# A nanobody against a bacterial addiction module antitoxin

The starting design is a 119-residue nanobody that lies across the strands and neighbouring loops of its target, a bacterial addiction module antitoxin, using all three CDRs and part of its framework.

Target sequence: MAWKIDYTDTALKQLRGLDKPVARRILDYLDGRVAGSGDPRSAGKALTGPLGGLWRYRVGDYRVVCDIQEGVMRVLVVQIGNRRELYR

Starting design: QVQLQESGGGLVQPGGSLRLSCAASGFISDDTFIYWVRQAPEKGLEWVSTISWGDGSAYYKDSVKGRFTVSRDNAKNTLYLQMNSLKPEDAAQYYCARYDFNDDGSDYRGQGTQVTVSS

Predicted complex (target, then binder):
């Protein structure tokens, strides 16, 4: 019926480590733009190479890596990260 | 910069076990996440598990949870995927790969290692 956003323990830990306004922006994007749109693939892009089974959304400087599970209408957030924090 | 090389694949019977290795060369930061993915001929790429290099926390796709375990050995710069209770649907080419936040994709993978489960 409706798409559901779920989070791995790793993704929850990453969200809790963000500034609250940033975390809220990511949560609002996922609930609204992704789950609320009715088609989670209408935004974002598939990853390339061996990770091509995963999907990525961009929220500001952050990337949200997801596993879109169409059979159960679930978007599982696997990893969240920020380009500016990338070490080499 | 970081290179990943998989090994440990082979032929096993249903119910059997295998331990795959993902050897990393180069510097690996605490922010690095390594993914195990697999590809069977009739299927596209399927994410299996991920592990944080920094604190060792891991997560698994529901279909392998309870049967597969990811671990790391910081001294050897190596990750392991312990696969127990193998089923025919687990047969695939297995890869480890790193997500690069700057490129929106994987920046490296090895040739993979083949897991075959005979019926």
């Amino acid at each position: 019926m409706a798409w559901k956003i779920d989070y791995t323990d790793t993704a929850l830990k990453q969200l809790r480590g963000l500034d609250k306004p940033v975390a809220r922006r990511i949560l609002d994007y996922l609930d609204g733009r992704v789950a609320g749109s009715g088609d989670p693939r209408s935004a974002g892009k598939a990853l390339t190479g061996p990770l091509g089974g995963l999907w990525r959304y961009r929220v500001g400087d952050y990337r949200v890596v997801c596993d879109i599970q169409e059979g159960v209408m679930r978007v599982l957030v696997v990893q969240i990260g920020n380009r500016r924090e990338l070490y080499r | 910069q970081v290179q990943l090389q998989e090994s440990g694949g082979g032929l096993v019977q249903p119910g059997g076990s295998l331990r795959l290795s993902c050897a990393a060369s180069g510097f690996i930061s605490d922010d690095t996440f390594i993914y195990w993915v697999r590809q069977a001929p009739e299927k596209g790429l399927e994410w299996v598990s991920t592990i944080s290099w920094g604190d060792g926390s891991a997560y698994y796709k529901d279909s392998v949870k309870g049967r597969f375990t990811v671990s790391r050995d910081n001294a050897k710069n190596t990750l392991y995927l312990q696969m127990n209770s193998l089923k025919p649907e687990d047969a695939a080419q297995y890869y480890c790969a790193r997500y690069d936040f700057n490129d929106d994709g994987s920046d490296y993978r090895g040739q993979g290692t083949q897991v075959t489960v005979s019926s």

Numbering runs sequentially along each chain and follows no antibody scheme. The binder's Val37, Leu45 and Ala97 gather around target Pro50, while its Tyr35, Trp47 and Tyr99 cover a hydrophobic patch that includes target Leu47, Leu51, Leu54, Val65 and Val78. In CDR3, Asp104 pairs with target Arg56, Arg58 and Arg63. The structures and the effect of every substitution are inferred from computational predictions, not measured.

Each mutant is built on, and compared with, the baseline: the best design up to that point.

## 1. Phenylalanine 33 to valine

Phe33 in CDR1 rests against target Thr10 and Gln79. Valine here is predicted to improve binding greatly, and the mutant becomes the baseline. Val33 keeps only the Gln79 contact, and other contacts rearrange: binder Trp47, for example, gains a hydrogen bond to target Asp67. The smaller side chain probably relieves crowding and lets the surfaces settle together.

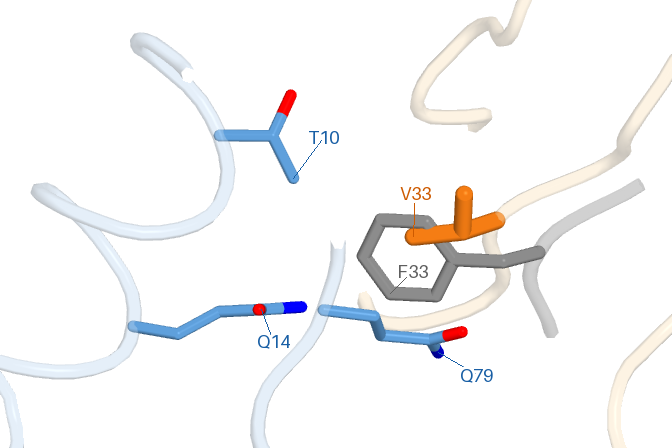
Phenylalanine 33 to valine beside target Thr10, Gln14 and Gln79, with the old side chain gray, the new one orange and target residues blue. Each close-up shows one of several predicted models, with close polar atoms joined by dashes; a bond that most other predictions lack is treated as absent in the text.

## 2. Serine 29 to tryptophan, arginine 98 to methionine, tyrosine 99 to glutamate, phenylalanine 101 to glutamate

Ser29 in CDR1 has no lasting contact. In CDR3, Arg98 grazes target Leu51, Tyr99 covers target Leu47, Leu51, Arg63 and Val65, and Phe101 lies along target Arg63 and Gln79 through Asn82. Together the substitutions are predicted to impair binding severely, and they are dropped. The mutant cannot be placed reliably on the target. Swapping interface rings for carboxylates, which are costly to bury, is a plausible cause, though no substitution is isolated.

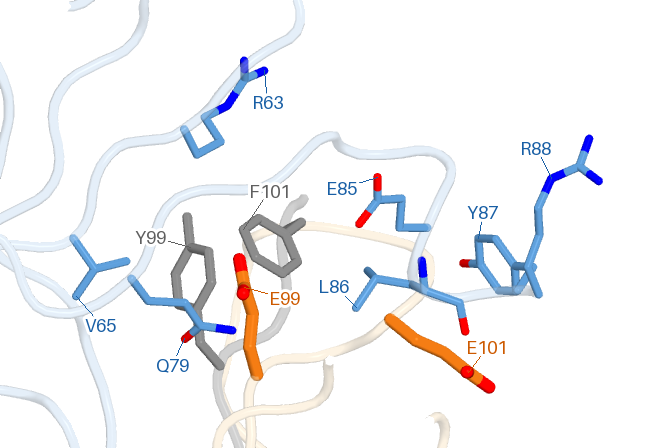
Tyrosine 99 to glutamate and phenylalanine 101 to glutamate, overlaid on the earlier pose near target Arg63, Val65 and Gln79.

## 3. Phenylalanine 27 to histidine

Phe27 in CDR1 only brushes target Arg88. Predicted binding is about the same with histidine, so the baseline stands. His27 makes no persistent contact, which suggests that the original one contributes little.

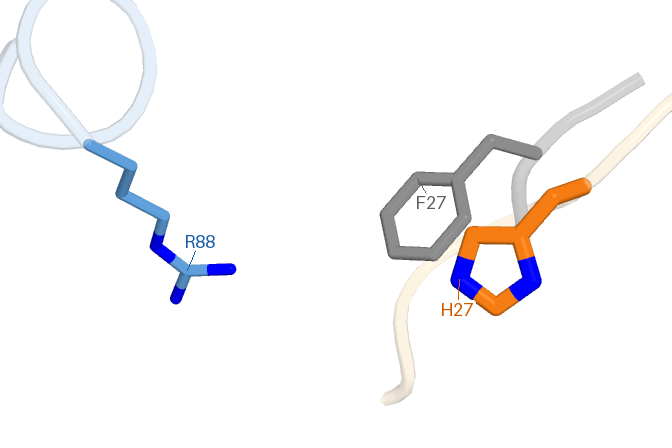
Phenylalanine 27 to histidine near target Arg88.

## 4. Asparagine 102 to serine

Asn102 in CDR3 is just within reach of target Arg83. The substitution leaves predicted binding essentially unchanged and is not kept. Ser102 skims target Arg83 and Glu85, and binder Phe101 loses target Asn82. Neither neutral polar side chain seems to engage this target loop firmly.

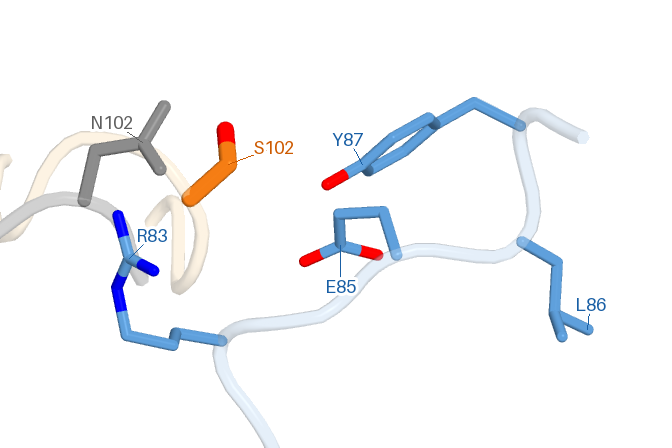
Asparagine 102 to serine near target Arg83, Glu85, Leu86 and Tyr87.

## 5. Serine 52 to glutamate, asparagine 102 to aspartate, serine 106 to aspartate, aspartate 107 to alanine

Ser52 in CDR2 lightly touches target Thr10. In CDR3, Asn102 grazes target Arg83, Ser106 sits against target Leu51, and Asp107 has no regular partner. This combination is predicted to improve binding, and all four substitutions enter the baseline.

Glu52 hydrogen-bonds to target Thr10 and forms a salt bridge with target Lys13, while Asp102 hydrogen-bonds to the backbone of target Arg84. Asp106 skims target Thr48 through Pro50, and Ala107 stays clear. The new polar contacts may help, but the gain cannot be assigned to any one substitution.

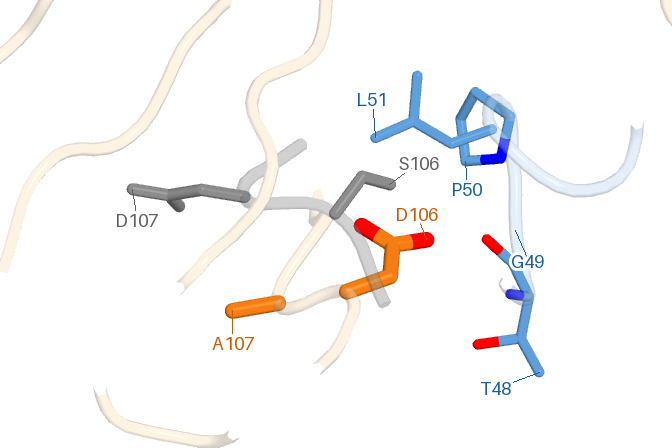
Serine 106 to aspartate and aspartate 107 to alanine beside target Thr48 through Leu51.

## 6. Aspartate 30 to glutamate

Asp30 in CDR1 makes no sustained contact with the target. Glutamate is predicted to make little difference to binding, and Asp30 stays. The longer side chain finds no partner either, as might be expected of a conservative change outside the interface.

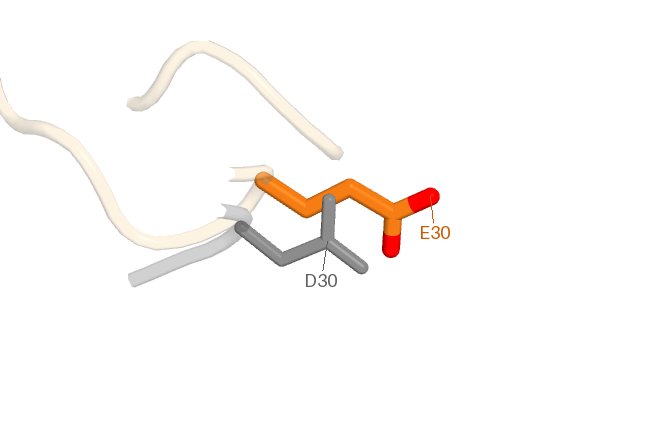
Aspartate 30 to glutamate, with no target residue close enough to be drawn.

## 7. Aspartate 106 to glycine

Asp106 in CDR3 has only glancing contact with target Thr48, Gly49 and Pro50. Glycine is predicted to impair binding, so the baseline is retained. Gly106 loses touch with the target, binder Asp104 loses its salt bridge to target Arg58, and binder Asp31 comes near the like charge of target Glu85. Glycine may loosen CDR3, which would explain how a residue with so little direct contact can matter.

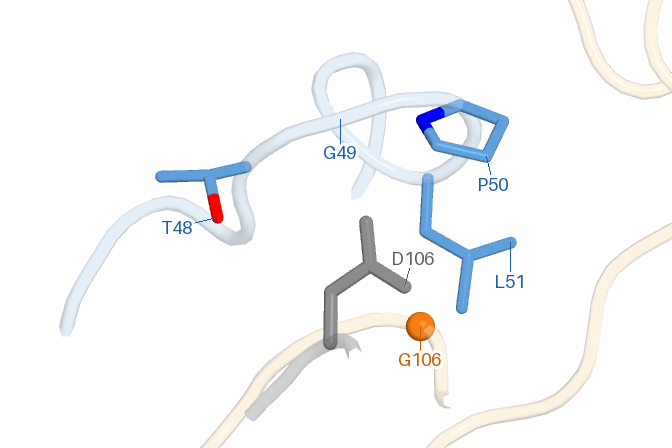
Aspartate 106 to glycine beside target Thr48, Gly49, Pro50 and Leu51.

## 8. Tyrosine 59 to asparagine

Tyr59 in CDR2 leans on target Thr8 and Leu76. With asparagine, binding is predicted to improve, and this mutant is the new baseline. Asn59 still meets target Thr8 and adds hydrogen bonds to the backbone of target Asp9 and Thr10 and to the Thr10 side chain. Elsewhere, binder Asp62 gains a salt bridge to target Arg74, while binder Trp47 loses its hydrogen bond to target Asp67. The short amide appears to match polar groups that the ring leaves unused.

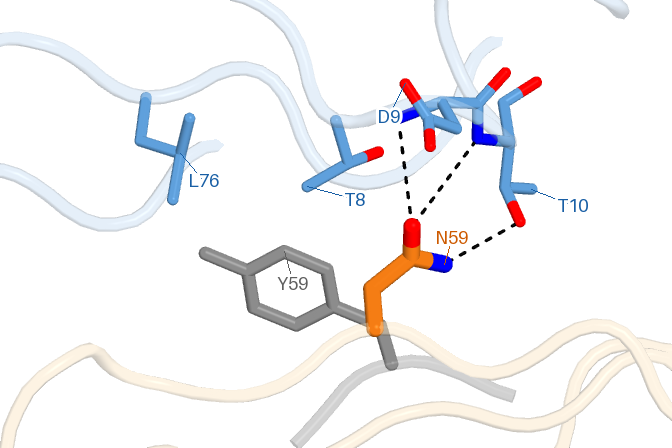
Tyrosine 59 to asparagine with target Thr8, Asp9, Thr10 and Leu76.

## 9. Aspartate 31 to serine, tyrosine 35 to phenylalanine, tyrosine 99 to alanine, glycine 105 to glutamate

In CDR1, Asp31 forms a salt bridge with target Arg84, and Tyr35 contacts target Leu51, Leu54 and Val78 while hydrogen-bonding to target Gln79. In CDR3, Tyr99 covers target Leu47, Arg63 and Val65, and Gly105 brushes target Thr48. The set is predicted to impair binding and is discarded.

Ser31 gives up the salt bridge, Phe35 keeps the packing without the hydrogen bond, and Ala99 hardly reaches the hydrophobic patch. Glu105 settles against target Thr48. Any of the losses could contribute.

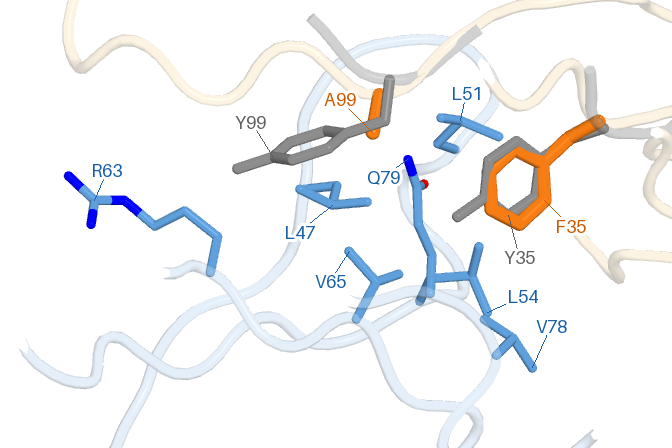
Tyrosine 35 to phenylalanine and tyrosine 99 to alanine among target Leu47, Leu51, Leu54, Val65 and Gln79.

## 10. Tyrosine 99 to serine

Here Tyr99, the CDR3 residue over target Leu47, Arg63 and Val65, changes alone. Serine is predicted to impair binding, and tyrosine stays. Ser99 makes only faint contacts, and binder Asn59 and Asp102 lose their hydrogen bonds to the backbone of target Thr10 and Arg84, respectively. Like alanine, serine is probably too small to fill the space over the hydrophobic patch.

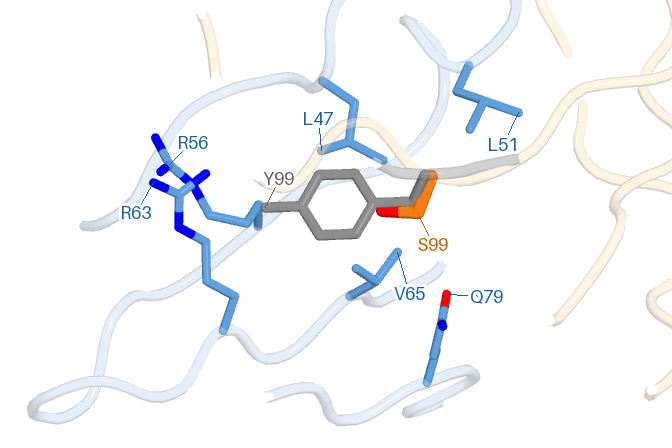
Tyrosine 99 to serine near target Leu47, Leu51, Arg63 and Val65.

## 11. Asparagine 59 to histidine

Asn59 in CDR2 touches target Thr8 and hydrogen-bonds to target Asp9 and Thr10. Histidine is predicted to impair binding sharply, leaving the baseline as it is. His59 retains the Thr8 contact but none of the hydrogen bonds, and binder Asp104 loses its salt bridge to target Arg58. Polarity alone seems insufficient: the ring likely cannot put its donor and acceptor where the amide does.

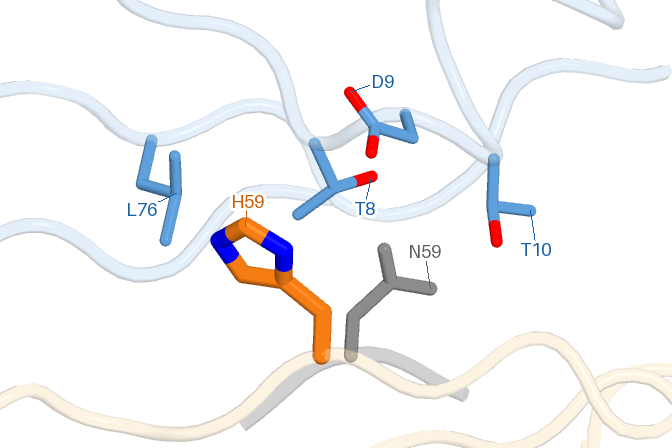
Asparagine 59 to histidine with target Thr8, Asp9, Thr10 and Leu76.

## 12. Tyrosine 35 to threonine, glutamate 52 to glutamine, asparagine 59 to lysine, aspartate 102 to glutamine

These positions span the three CDRs, and each hydrogen-bonds to the target: Tyr35 to target Gln79, Glu52 to target Thr10, Asn59 to target Asp9 and Thr10, and Asp102 to target Arg84. Changing them together is predicted to impair binding greatly, and none is carried forward. No dependable model of the complex emerges, so the new contacts are unknown. Disturbing so much polar pairing along with the packing of Tyr35 may simply remove too much at once.

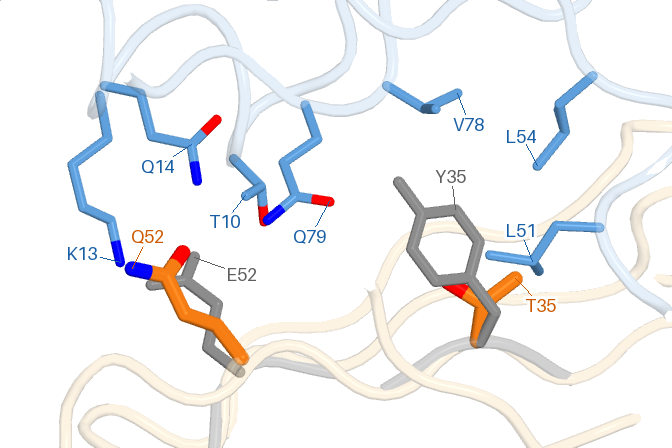
Tyrosine 35 to threonine and glutamate 52 to glutamine, overlaid on the earlier pose near target Thr10, Lys13, Leu54 and Gln79.

## 13. Tyrosine 35 to phenylalanine, serine 57 to arginine, phenylalanine 101 to isoleucine, glycine 105 to alanine

Tyr35 in CDR1 sits on the hydrophobic patch and bonds to target Gln79, while Ser57 in CDR2 grazes target Thr10 and Lys13. In CDR3, Phe101 lies on target Arg63 and Gln79 through Asn82, and Gly105 skims target Thr48. The mutant is predicted to impair binding and is set aside.

Phe35 again lacks the hydrogen bond. Arg57 reaches target Asp9 and Thr10 but brings positive charge near target Lys13. Ile101 trades target Gln79 and Ile80 for Arg83, and Ala105 remains marginal. The missing hydroxyl, charge repulsion and altered packing are all possible causes.

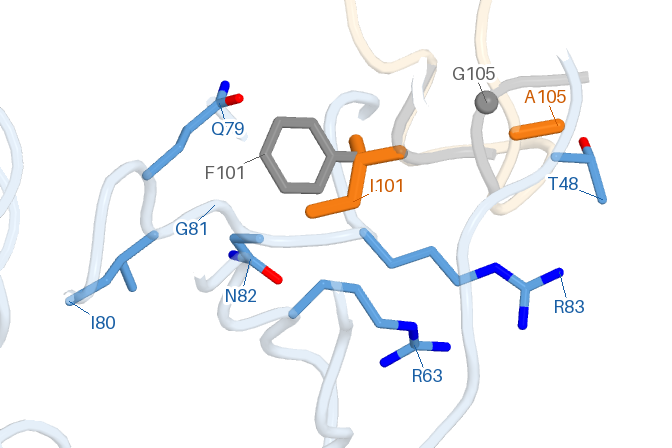
Phenylalanine 101 to isoleucine and glycine 105 to alanine with target Thr48, Arg63 and Gln79 through Arg83.

## 14. Glycine 105 to aspartate

Gly105 in CDR3 makes slight contact with target Thr48. Predicted binding holds about level with aspartate, and the baseline keeps glycine. Asp105 does form a hydrogen bond to Thr48, but that bond may only repay the cost of displacing water.

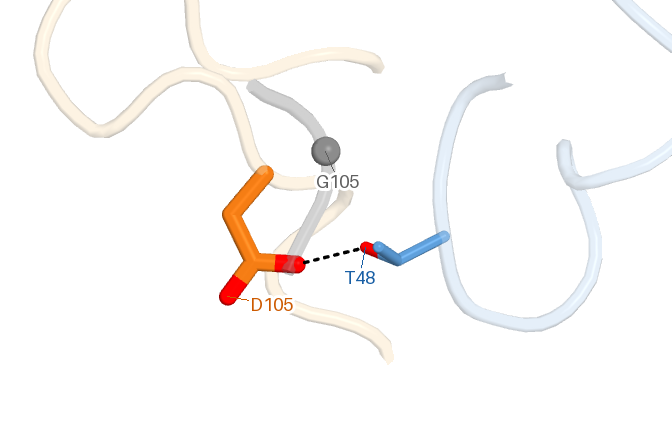
Glycine 105 to aspartate beside target Thr48.

## 15. Glutamate 52 to threonine

Glu52 in CDR2 hydrogen-bonds to target Thr10 and pairs with target Lys13. Threonine is predicted to leave binding much as it is, and is not adopted. Thr52 loses both interactions and merely brushes Thr10, so the contacts do not explain the result. It does suggest that Glu52 is dispensable in this baseline.

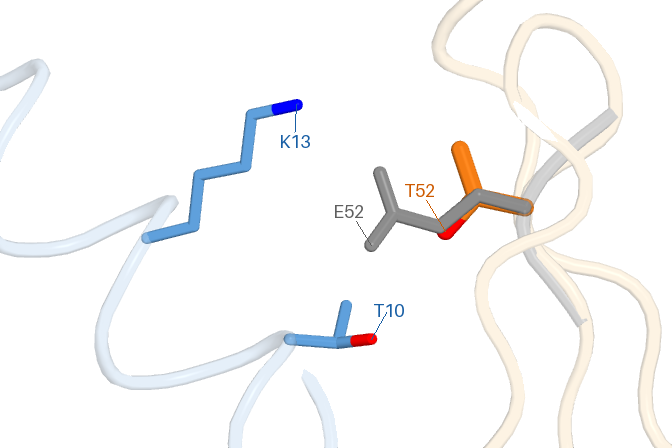
Glutamate 52 to threonine near target Thr10 and Lys13.

## 16. Valine 33 to tyrosine

Val33 in CDR1 rests on target Gln79. Tyrosine is predicted to impair binding, so valine remains. Tyr33 adds contact with target Thr10 and a hydrogen bond to target Gln14, but binder Glu52 loses Thr10 and binder Tyr35 no longer packs against Gln79. As with the original phenylalanine, a ring here probably crowds the interface.

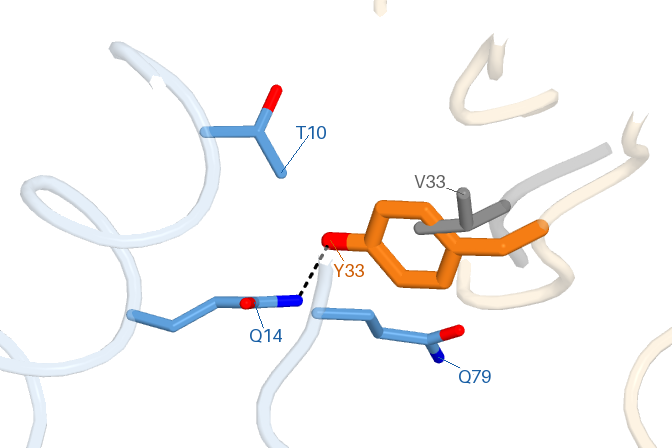
Valine 33 to tyrosine with target Thr10, Gln14 and Gln79.

## 17. Glutamate 52 to glutamine, alanine 97 to methionine, tyrosine 99 to methionine, phenylalanine 101 to leucine

Glu52 in CDR2 engages target Thr10 and Lys13. In CDR3, Ala97 touches target Leu51, Tyr99 covers target Leu47, Arg63 and Val65, and Phe101 spans target Arg63 and Gln79 through Asn82. These substitutions are predicted to impair binding severely and are not kept.

The binder shifts, and its Val37 and Leu45 leave target Pro50. Gln52 makes only light contact, Met97 meets target Thr48, and Met99 and Leu101 reach less of the target than the rings do. Extra bulk at position 97 or the loss of aromatic shape could be responsible.

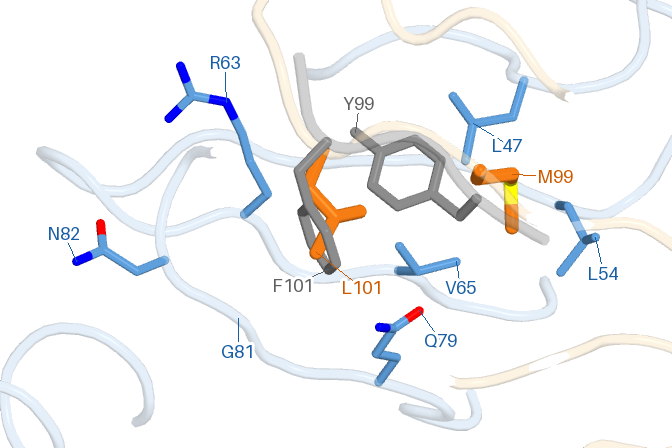
Phenylalanine 101 to leucine and tyrosine 99 to methionine near target Leu47, Arg63, Val65 and Gly81.

## The final design

The best design is mutant 8, which is predicted to bind far better than the start. It carries phenylalanine 33 to valine, serine 52 to glutamate, tyrosine 59 to asparagine, asparagine 102 to aspartate, serine 106 to aspartate and aspartate 107 to alanine. Its interface is modelled with confidence, though real binding is untested.

Final sequence: QVQLQESGGGLVQPGGSLRLSCAASGFISDDTVIYWVRQAPEKGLEWVSTIEWGDGSANYKDSVKGRFTVSRDNAKNTLYLQMNSLKPEDAAQYYCARYDFDDDGDAYRGQGTQVTVSS

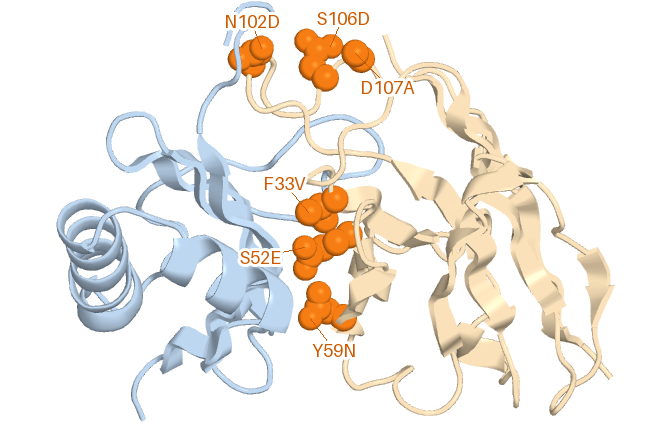
The final complex, with the target pale blue, the binder pale orange and side chains that differ from the start as orange spheres.

## What this target wants from a binder

The predictions favor an aromatic core of binder Tyr35, Trp47, Tyr99 and Phe101 over the target's hydrophobic patch and adjoining strand. The evidence is most direct for Tyr99, since Tyr35 and Phe101 change only alongside other positions. The roles of Trp47, the framework around target Pro50, and binder Asp104 against the target's arginine cluster rest on modelled contacts alone.

Around that core, the predictions favor a compact valine at binder position 33, asparagine at 59 to hydrogen-bond with target Asp9 and Thr10, and aspartate over glycine at 106. Positions 27, 30, 52, 102 and 105 tolerate the single substitutions tried, and an extra polar contact does not necessarily improve predicted binding. The choices to avoid are an aromatic ring at 33, histidine at 59, a small residue at 99 and, less certainly, acidic replacements for the rings at 99 and 101.